A surface that mixes exposed aromatic rings, acidic side chains and bare backbone poses a chemical problem: a partner must cover the greasy parts while replacing the hydrogen bonds that water offers the polar ones. Here that surface belongs to a LytTR family DNA-binding domain-containing protein from Nibrella saemangeumensis, and the partner is a 92-residue minibinder. All structures and outcomes below come from computation, and no binding has been measured.

Target sequence: MGTIYLIGYKRNVDTDTIIWIEGYGNYTKVHFLSGETSLITQTLKWFERNLGNFIRINKSALVNPLHIDWLEQPSPNHAAICLFNGIELILSRRRIKPIVARLKTLSVVKREVTIGEPMRIKKRPGYSATGFSKPSDKLMNFSLQRKRSK

Starting binder: GEEERELRRLRRRFVRAREAFLRELRSLFRSPYTEEDLERLYRLYTRRKRARARLIEELRSQGRIIFIHREKNRPLNYEEFKARMERLLRAQ

In silico complex, binder last:
């Protein structure tokens, strides 16, 4: 647990309450767990330097790894991070390898499924994953679809 | 196909569970809260965690490359969850 001073705001903020920090013109926008945002004059580079455990994923986003739900990499050149607050952020192509390497050191070291090893490779006849294409929550998905009609 | 349809279904279920948890969490930042509020938040945390696990399992079964932060792997019991939430709610 740590704190950081935000210029022109309340003095010290518990960094665990910060989900991610967004580059915003000549300013930065700090996104909190509360849903609140604050416009701050400190730069994204300043935050990156002073929050060494945060991860710079592209030119405009510095992310608290505590609030990453997961990182998905559909191909070597495409990766995205899903954050706790539902925001999806795309990684800069050149940052993918360094970020993946860094996340491996932050993650549980023992994973049965590693990068590039599909679950299907481990499937045997009768493995439960082979038959899991069954629908189960159509009504919930339908509701979310309506919410996005605009 | 069939795999993409199932994945979309699991993502929507997770999104709904996450939104429910966030909506409740955010309300606790805005007003005084009770033990009952924390118990309700914990039930939403558990539902969200289960939905996430199902989505991750499906992504892995389809050969998608997935990384999970190690602190997300260990489920919290209610007392651990309550202590963490009270700290975060007080800190902002």
């Amino acid at each position: 647990m740590g704190t950081i001073y935000l210029i022109g705001y309340k003095r010290n903020v518990d960094t665990d309450t910060i989900i991610w920090i967004e580059g915003y013109g000549n300013y930065t926008k700090v996104h909190f767990l509360s849903g609140e945002t604050s416009l701050i004059t400190q730069t994204l580079k300043w935050f990156e330097r002073n929050l060494g455990n945060f991860i710079r994923i592209n030119k405009s986003a510095l992310v608290n790894p505590l609030h990453i739900d997961w990182l998905e990499q559909p191909s070597p050149n495409h990766a995205a991070i899903c954050l706790f607050n539902g925001i999806e952020l795309i990684l800069s192509r050149r940052r993918i390898k360094p970020i993946v390497a860094r996340l491996k050191t932050l993650s549980v070291v023992k994973r049965e499924v590693t990068i590039g090893e599909p679950m299907r490779i481990k499937k045997r006849p009768g493995y439960s994953a082979t038959g899991f294409s069954k629908p189960s929550d159509k009504l919930m998905n339908f509701s979310l679809q309506r919410k996005r009609s605009k | 196909g069939e795999e993409e349809r199932e994945l979309r279904r699991l993502r929507r279920r997770f999104v709904r569970a996450r939104e429910a948890f966030l909506r409740e969490l955010r309300s606790l930042f805005r007003s005084p809260y009770t033990e009952e509020d924390l118990e309700r938040l914990y039930r939403l945390y558990t539902r969200r965690k289960r939905a996430r696990a199902r989505l991750i399992e499906e992504l892995r079964s389809q050969g998608r490359i997935i990384f999970i932060h190690r602190e997300k792997n260990r489920p919290l019991n209610y007392e651990e969850f309550k202590a963490r939430m009270e700290r975060l709610l007080r800190a902002q």

Mutations are always in the binder. Each mutant is built from and compared with the working design, initially the starting binder.

What does R12L + F29Y do? Both lie in the binder's first helix, where Arg12 has no lasting target contact and Phe29 rests against the target's Leu33 and Ser34.

Result: The modelled interaction gets much weaker. The binder docks differently, and neither new residue holds a contact. The added hydroxyl may suit the leucine patch poorly, though R12L could contribute.

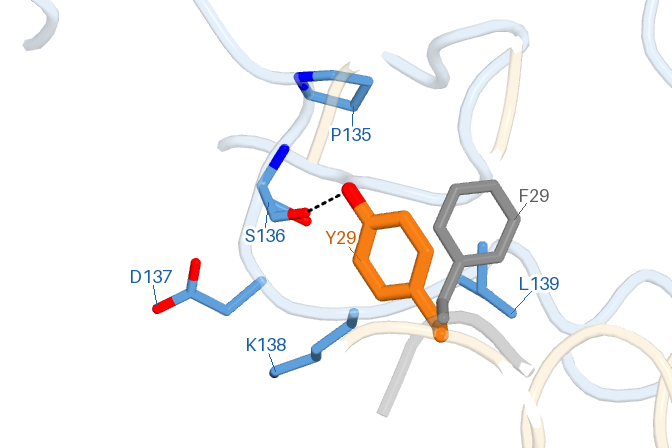
F29Y near target Pro135 to Leu139, with the old binder overlaid on the new pose, the old side chain gray, the new one orange and target residues blue. These views use one predicted model apiece and draw its polar contacts as dashes; the discussion ignores those that don't recur across predictions.

How does F29K + R87D fare? Besides replacing that same ring, it reverses the charge of Arg87, which forms salt bridges from the third helix to the target's Asp14 and Asp16.

Result: This mutant scores below the working design. In a different pose, Lys29 reaches only target Ser34 and Asp87 finds no partner. Lost nonpolar cover and repulsion between acids are both plausible causes.

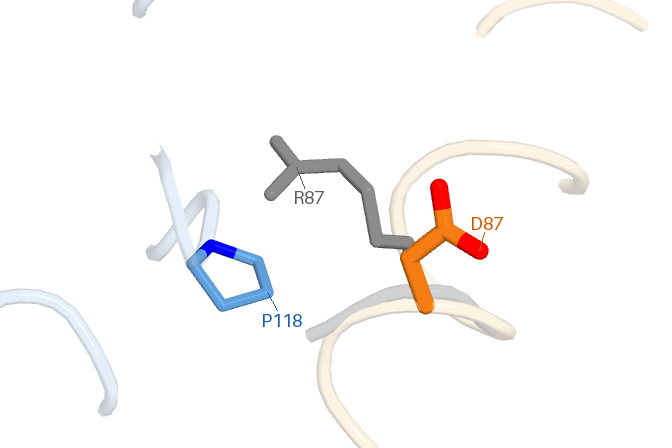
R87D near target Pro118, with the old binder overlaid.

What about L22N + S61Y? Leu22, in the first helix, lies against the target's Phe84 and Asn85, while Ser61, in the second, grazes its Met119 and Arg120.

Result: The pair is computed to be strongly unfavorable. Asn22 hydrogen bonds to the backbone of target Asn85 but leaves Phe84, and Tyr61 meets target Lys123 and Arg124. The pose shifts, and binder Arg48 loses its salt bridge. The new contacts apparently cannot repay those losses.

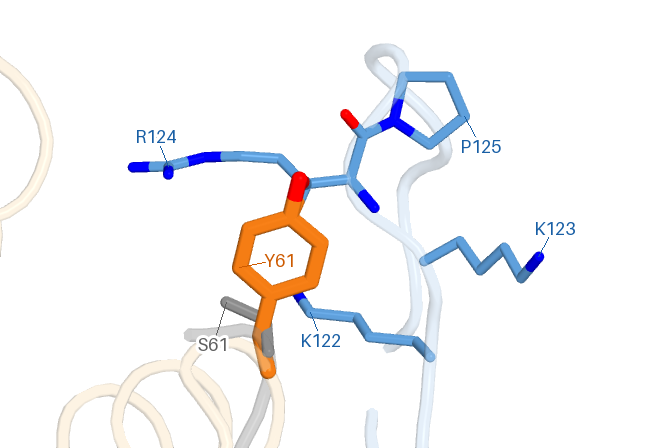
S61Y beside target Lys122 to Pro125, with the old binder overlaid.

What follows from R16K + I68Q? Arg16, in the first helix, has no steady partner, and the binder's strand residue Ile68 hydrogen bonds through its backbone to target Ser107.

Result: The change is expected to reduce affinity. The pose differs, with neither replacement engaging the target. Glutamine can make the same backbone bond in principle, so the cause may be lost hydrophobic support for the strand.

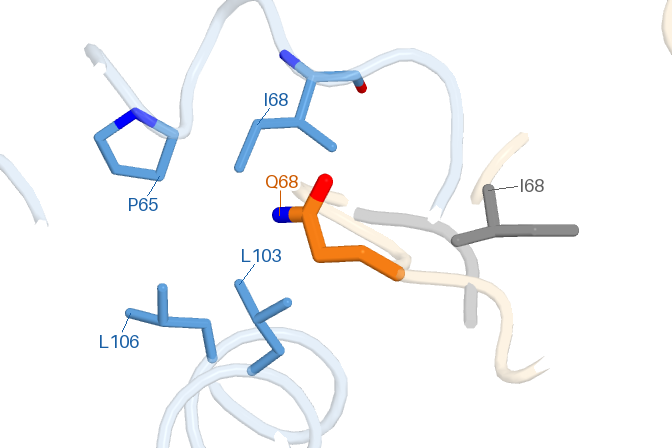
I68Q with target Pro65, Ile68, Leu103 and Leu106, the old binder overlaid.

How does the complex respond to R13K + R48V? Arg13, in the first helix, is unengaged. Arg48, in the second, pairs with the target's Asp69 and leans on its Phe84.

Result: The mutant scores far below the working design. The binder sits differently, and neither new side chain has a partner. Valine lacks both the charge and the reach of arginine, making R48V the likelier cause.

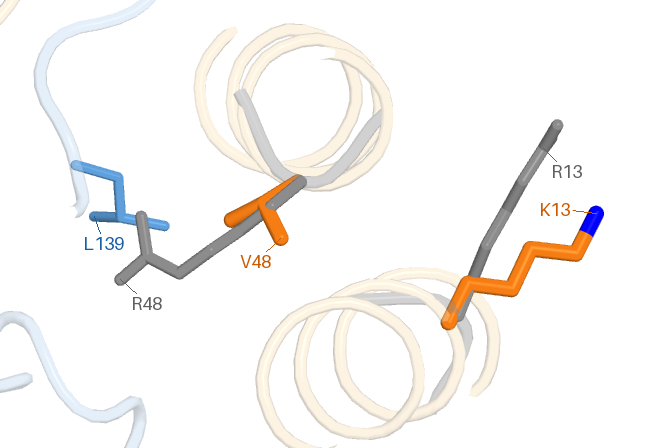
R48V and R13K with target Leu139, the old binder overlaid.

What happens with F67Y + R70P? Phe67 pairs its strand backbone with target Leu71 and contacts Leu71, Val100 and Lys104. Arg70, in the following loop, bonds to the backbone of target Thr105 and touches Leu106 and Val108.

Result: The modelled interaction gets stronger, and this becomes the working design. Tyr67 keeps the backbone pairing and adds a hydrogen bond to target Gln73, while Pro70 settles against target Leu106 and Ser107. As the pose shifts, binder Arg48 gains a bond to the backbone of target Phe84, and binder Ile68 loses its bond to Ser107. The hydroxyl or a stiffer loop could be responsible.

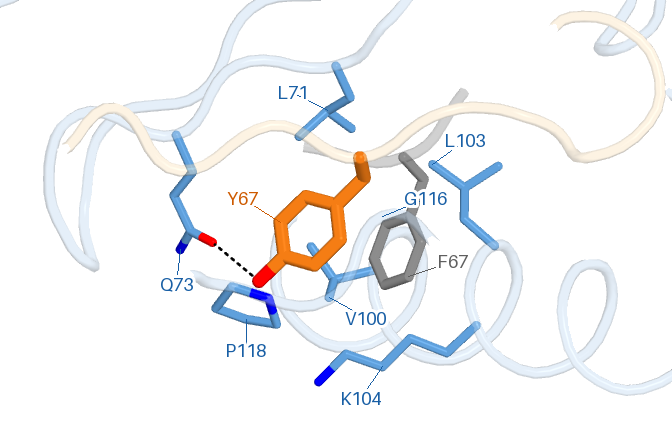
F67Y among target Leu71, Gln73, Val100, Leu103 and Gly116.

Where does S61A + R64K lead? Ser61 now has no steady contact, while Arg64, in the loop before the strand, forms a salt bridge with target Glu72 and touches Ser133.

Result: Affinity is predicted to fall. Neither new residue engages the target, and the pose shifts. Lysine keeps the charge but may lack the reach of arginine's broad guanidinium group.

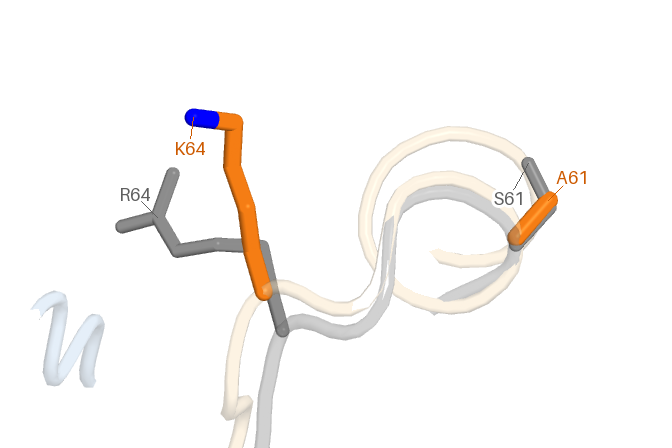
R64K and S61A with the old binder overlaid and no target residue near enough to draw.

What is the effect of R30N + P70F? Arg30, in the first helix, has no regular partner, and Pro70 lies against the target's Leu106 and Ser107.

Result: The computed effect is highly unfavorable. Asn30 makes no contact, and in the shifted pose Phe70 only brushes target Ser107. A bulky ring may fit this loop badly, although the two mutations are not separated.

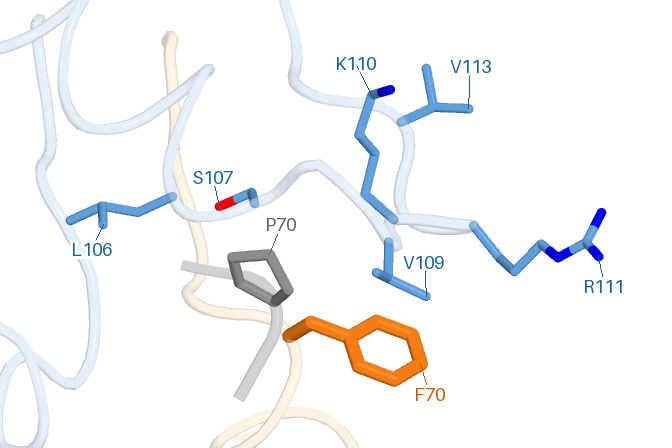
P70F near target Leu106, Ser107 and Val109 to Arg111.

And E3D + F29I? Glu3, near the binder's N terminus, holds no target contact, while Phe29 covers target Leu33 and Ser34.

Result: A large drop in affinity is expected. Asp3 is unengaged, Ile29 touches only Ser34, and binder Gln92 loses its hold on target Phe32 and Ser34 as the pose shifts. Like tyrosine and lysine, isoleucine misses Leu33, suggesting that phenylalanine's shape matters along with its hydrophobicity.

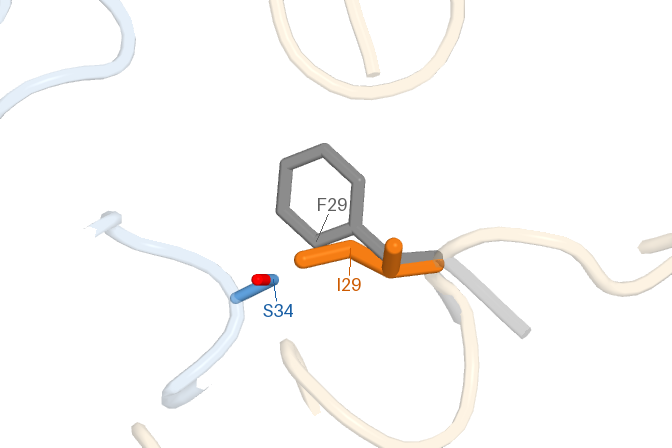
F29I beside target Ser34, with the old binder overlaid.

How does R87F + Q92R compare? Arg87 bridges the target's Asp14 and Asp16, and the terminal Gln92 lies on target Phe32 and hydrogen bonds to Ser34.

Result: It scores below the working design. The binder docks differently, with Phe87 skimming Asp14 and Arg92 unattached. A ring cannot replace salt bridges, which probably accounts for part of the loss.

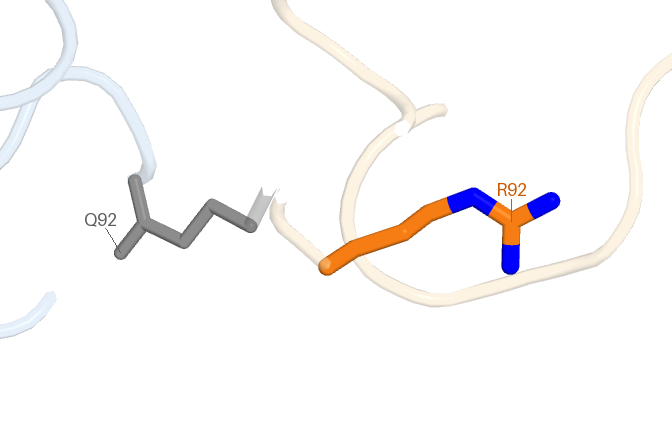
Q92R with the old binder overlaid and no target residue near enough to draw.

What comes of R11E + Q62E? The binder's Arg11, in the first helix, has no steady contact at this stage, and Gln62, in the second, just grazes target Gly131 and Phe132.

Result: The modelled interaction is about as strong as before, and the working design stays. The pose differs, but neither glutamate engages the target. These positions perhaps had little to lose.

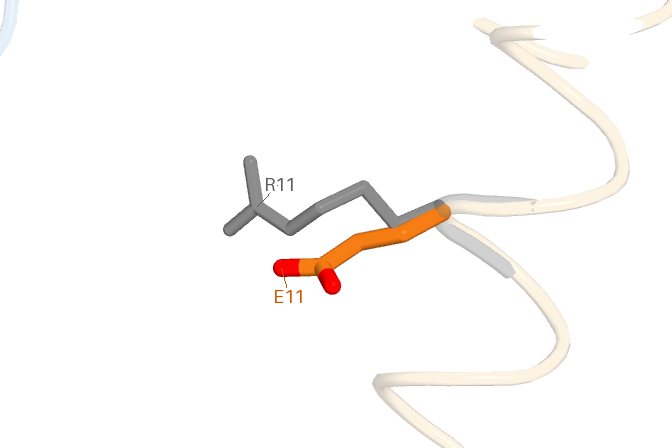
R11E with the old binder overlaid and no target residue near enough to draw.

What do the substitutions R18K + I66V bring? Arg18, in the first helix, rests on target Gly86, and the strand's Ile66 contacts target Trp70 and Glu72.

Result: They are computed to be unfavorable. Lys18 still meets Gly86, but Val66 retains only Trp70, and the shifted binder loses the bond from Tyr67 to target Gln73. The shorter valine may seat the strand less snugly.

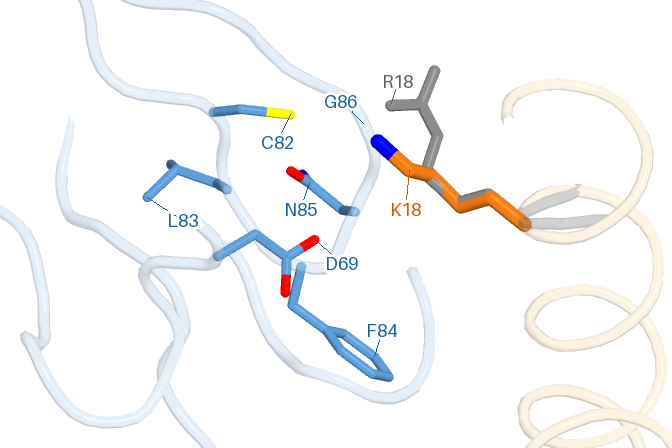
R18K near target Asp69 and Cys82 to Gly86, with the old binder overlaid.

What if the mutations are R48I + I66L? Arg48 pairs with target Asp69 and engages both the ring and backbone of Phe84, while Ile66 touches target Trp70 and Glu72.

Result: The predicted interaction weakens sharply. In a different pose, Leu66 pairs its backbone with target Leu71 and contacts Gln73 and Val100, but Ile48 has no partner. The echo of R48V suggests that a short hydrophobe cannot stand in for this arginine.

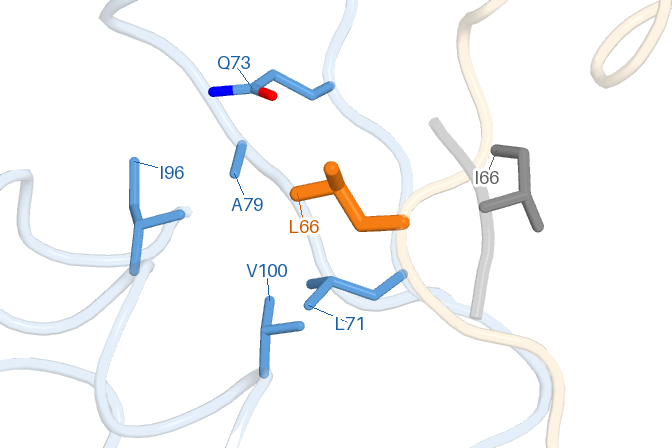
I66L among target Leu71, Gln73, Ala79, Ile96 and Val100, with the old binder overlaid.

How about R30E + Q92E? Arg30 is unengaged, and Gln92 contacts the target's Phe32 and Ser34.

Result: These mutations are expected to reduce affinity. Glu30 finds no partner, Glu92 only brushes target Arg11, and the pose shifts, breaking binder Tyr67's bond to target Gln73. Since arginine also loses the contacts at position 92, a neutral amide may suit it better than either charge.

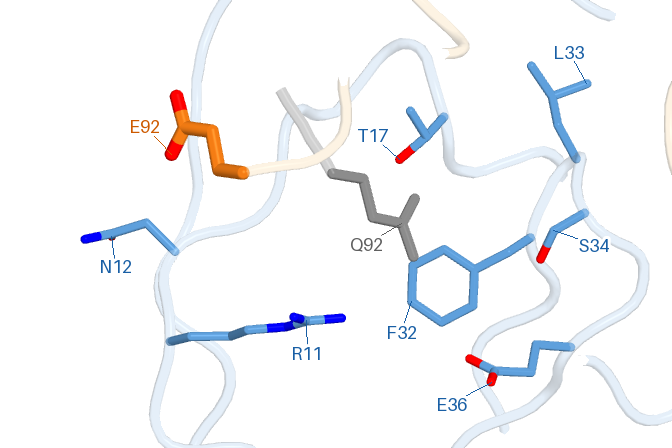
Q92E near target Arg11, Phe32, Ser34 and Glu36.

What does R26E + P70Q produce? Arg26, in the first helix, lies over target Ser34 and Gly35, and Pro70 against target Leu106 and Ser107.

Result: The mutant scores about level with the working design, which is retained. Although the pose differs, Glu26 keeps both contacts and Gln70 meets target Val108. Charge seems unimportant at position 26, and proline appears replaceable at 70.

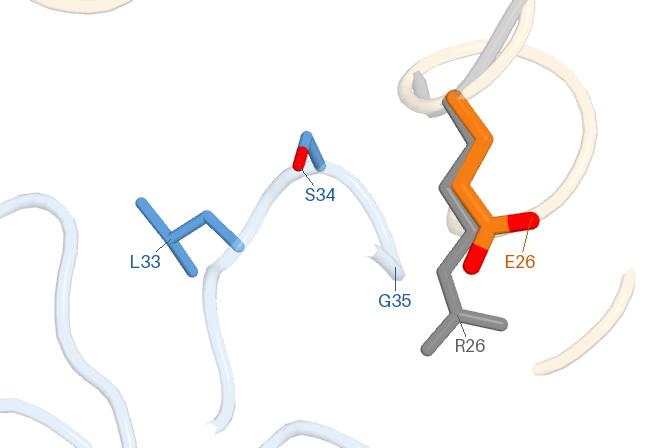
R26E beside target Leu33 to Gly35, with the old binder overlaid.

What happens with R52K + H69N? Arg52, in the second helix, forms a salt bridge and a backbone hydrogen bond with target Asp69. The binder's His69, just past the strand, touches target Pro65.

Result: The pair is expected to enhance affinity and is carried forward. Lys52 keeps the salt bridge and adds contact with target Trp70. Asn69 hydrogen bonds to the backbones of target Pro65 and Ile68, and pairs its own backbone with Asp69. The pose shifts, bringing binder Leu59 onto target Trp70 and Glu72, while binder Arg64 trades its salt bridge for a backbone bond to Gln73. The compact amide plausibly suits this exposed backbone, though R52K may share the credit.

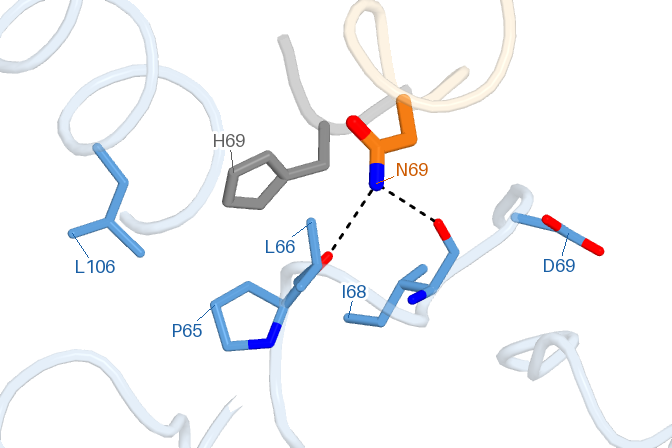
H69N with target Pro65, Leu66, Ile68, Asp69 and Leu106.

The best design overall carries R52K + F67Y + H69N + R70P. It scores above the starting binder, and its interface is predicted with confidence.

Final sequence: GEEERELRRLRRRFVRAREAFLRELRSLFRSPYTEEDLERLYRLYTRRKRAKARLIEELRSQGRIIYINPEKNRPLNYEEFKARMERLLRAQ

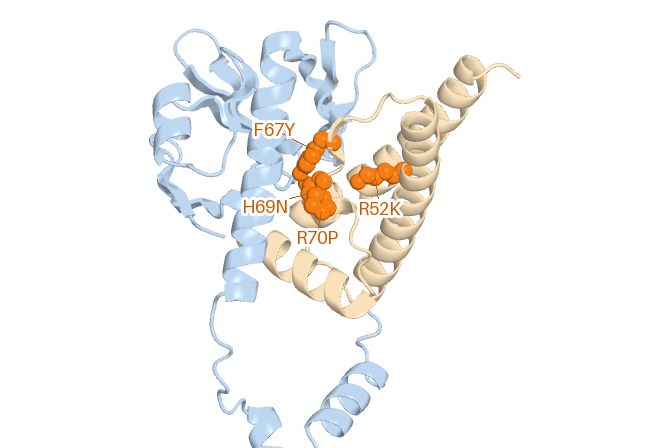
The final complex, with the target pale blue, the binder pale orange and side chains that differ from the start as orange spheres.

What, then, does this target want? Because mutations came in pairs, single-residue preferences remain inferences. The predictions favor nonpolar cover at three places: binder Phe14, Leu55, Ile56 and Leu59 around target Trp70, binder Phe21 and Leu22 on target Phe84, and binder Phe29 on target Leu33. They favor positive charge opposite the target's acids, with binder Arg48 and Lys52 at Asp69, and binder Arg87 at Asp14 and Asp16. Along the target's Pro65 to Gln73 stretch, they favor backbone hydrogen bonding from the binder's Ile66, Tyr67 and Asn69. A neutral Gln92 completes the interface at target Phe32 and Ser34.

The predictions argue against short hydrophobes at binder position 48, an acid or ring at 87, a charge at 92, asparagine at 22, a bulky aromatic at 70, and tyrosine, lysine or isoleucine at 29. Even the conservative-looking R64K and I66V call for caution, whereas binder positions 11, 26 and 62 appear more forgiving.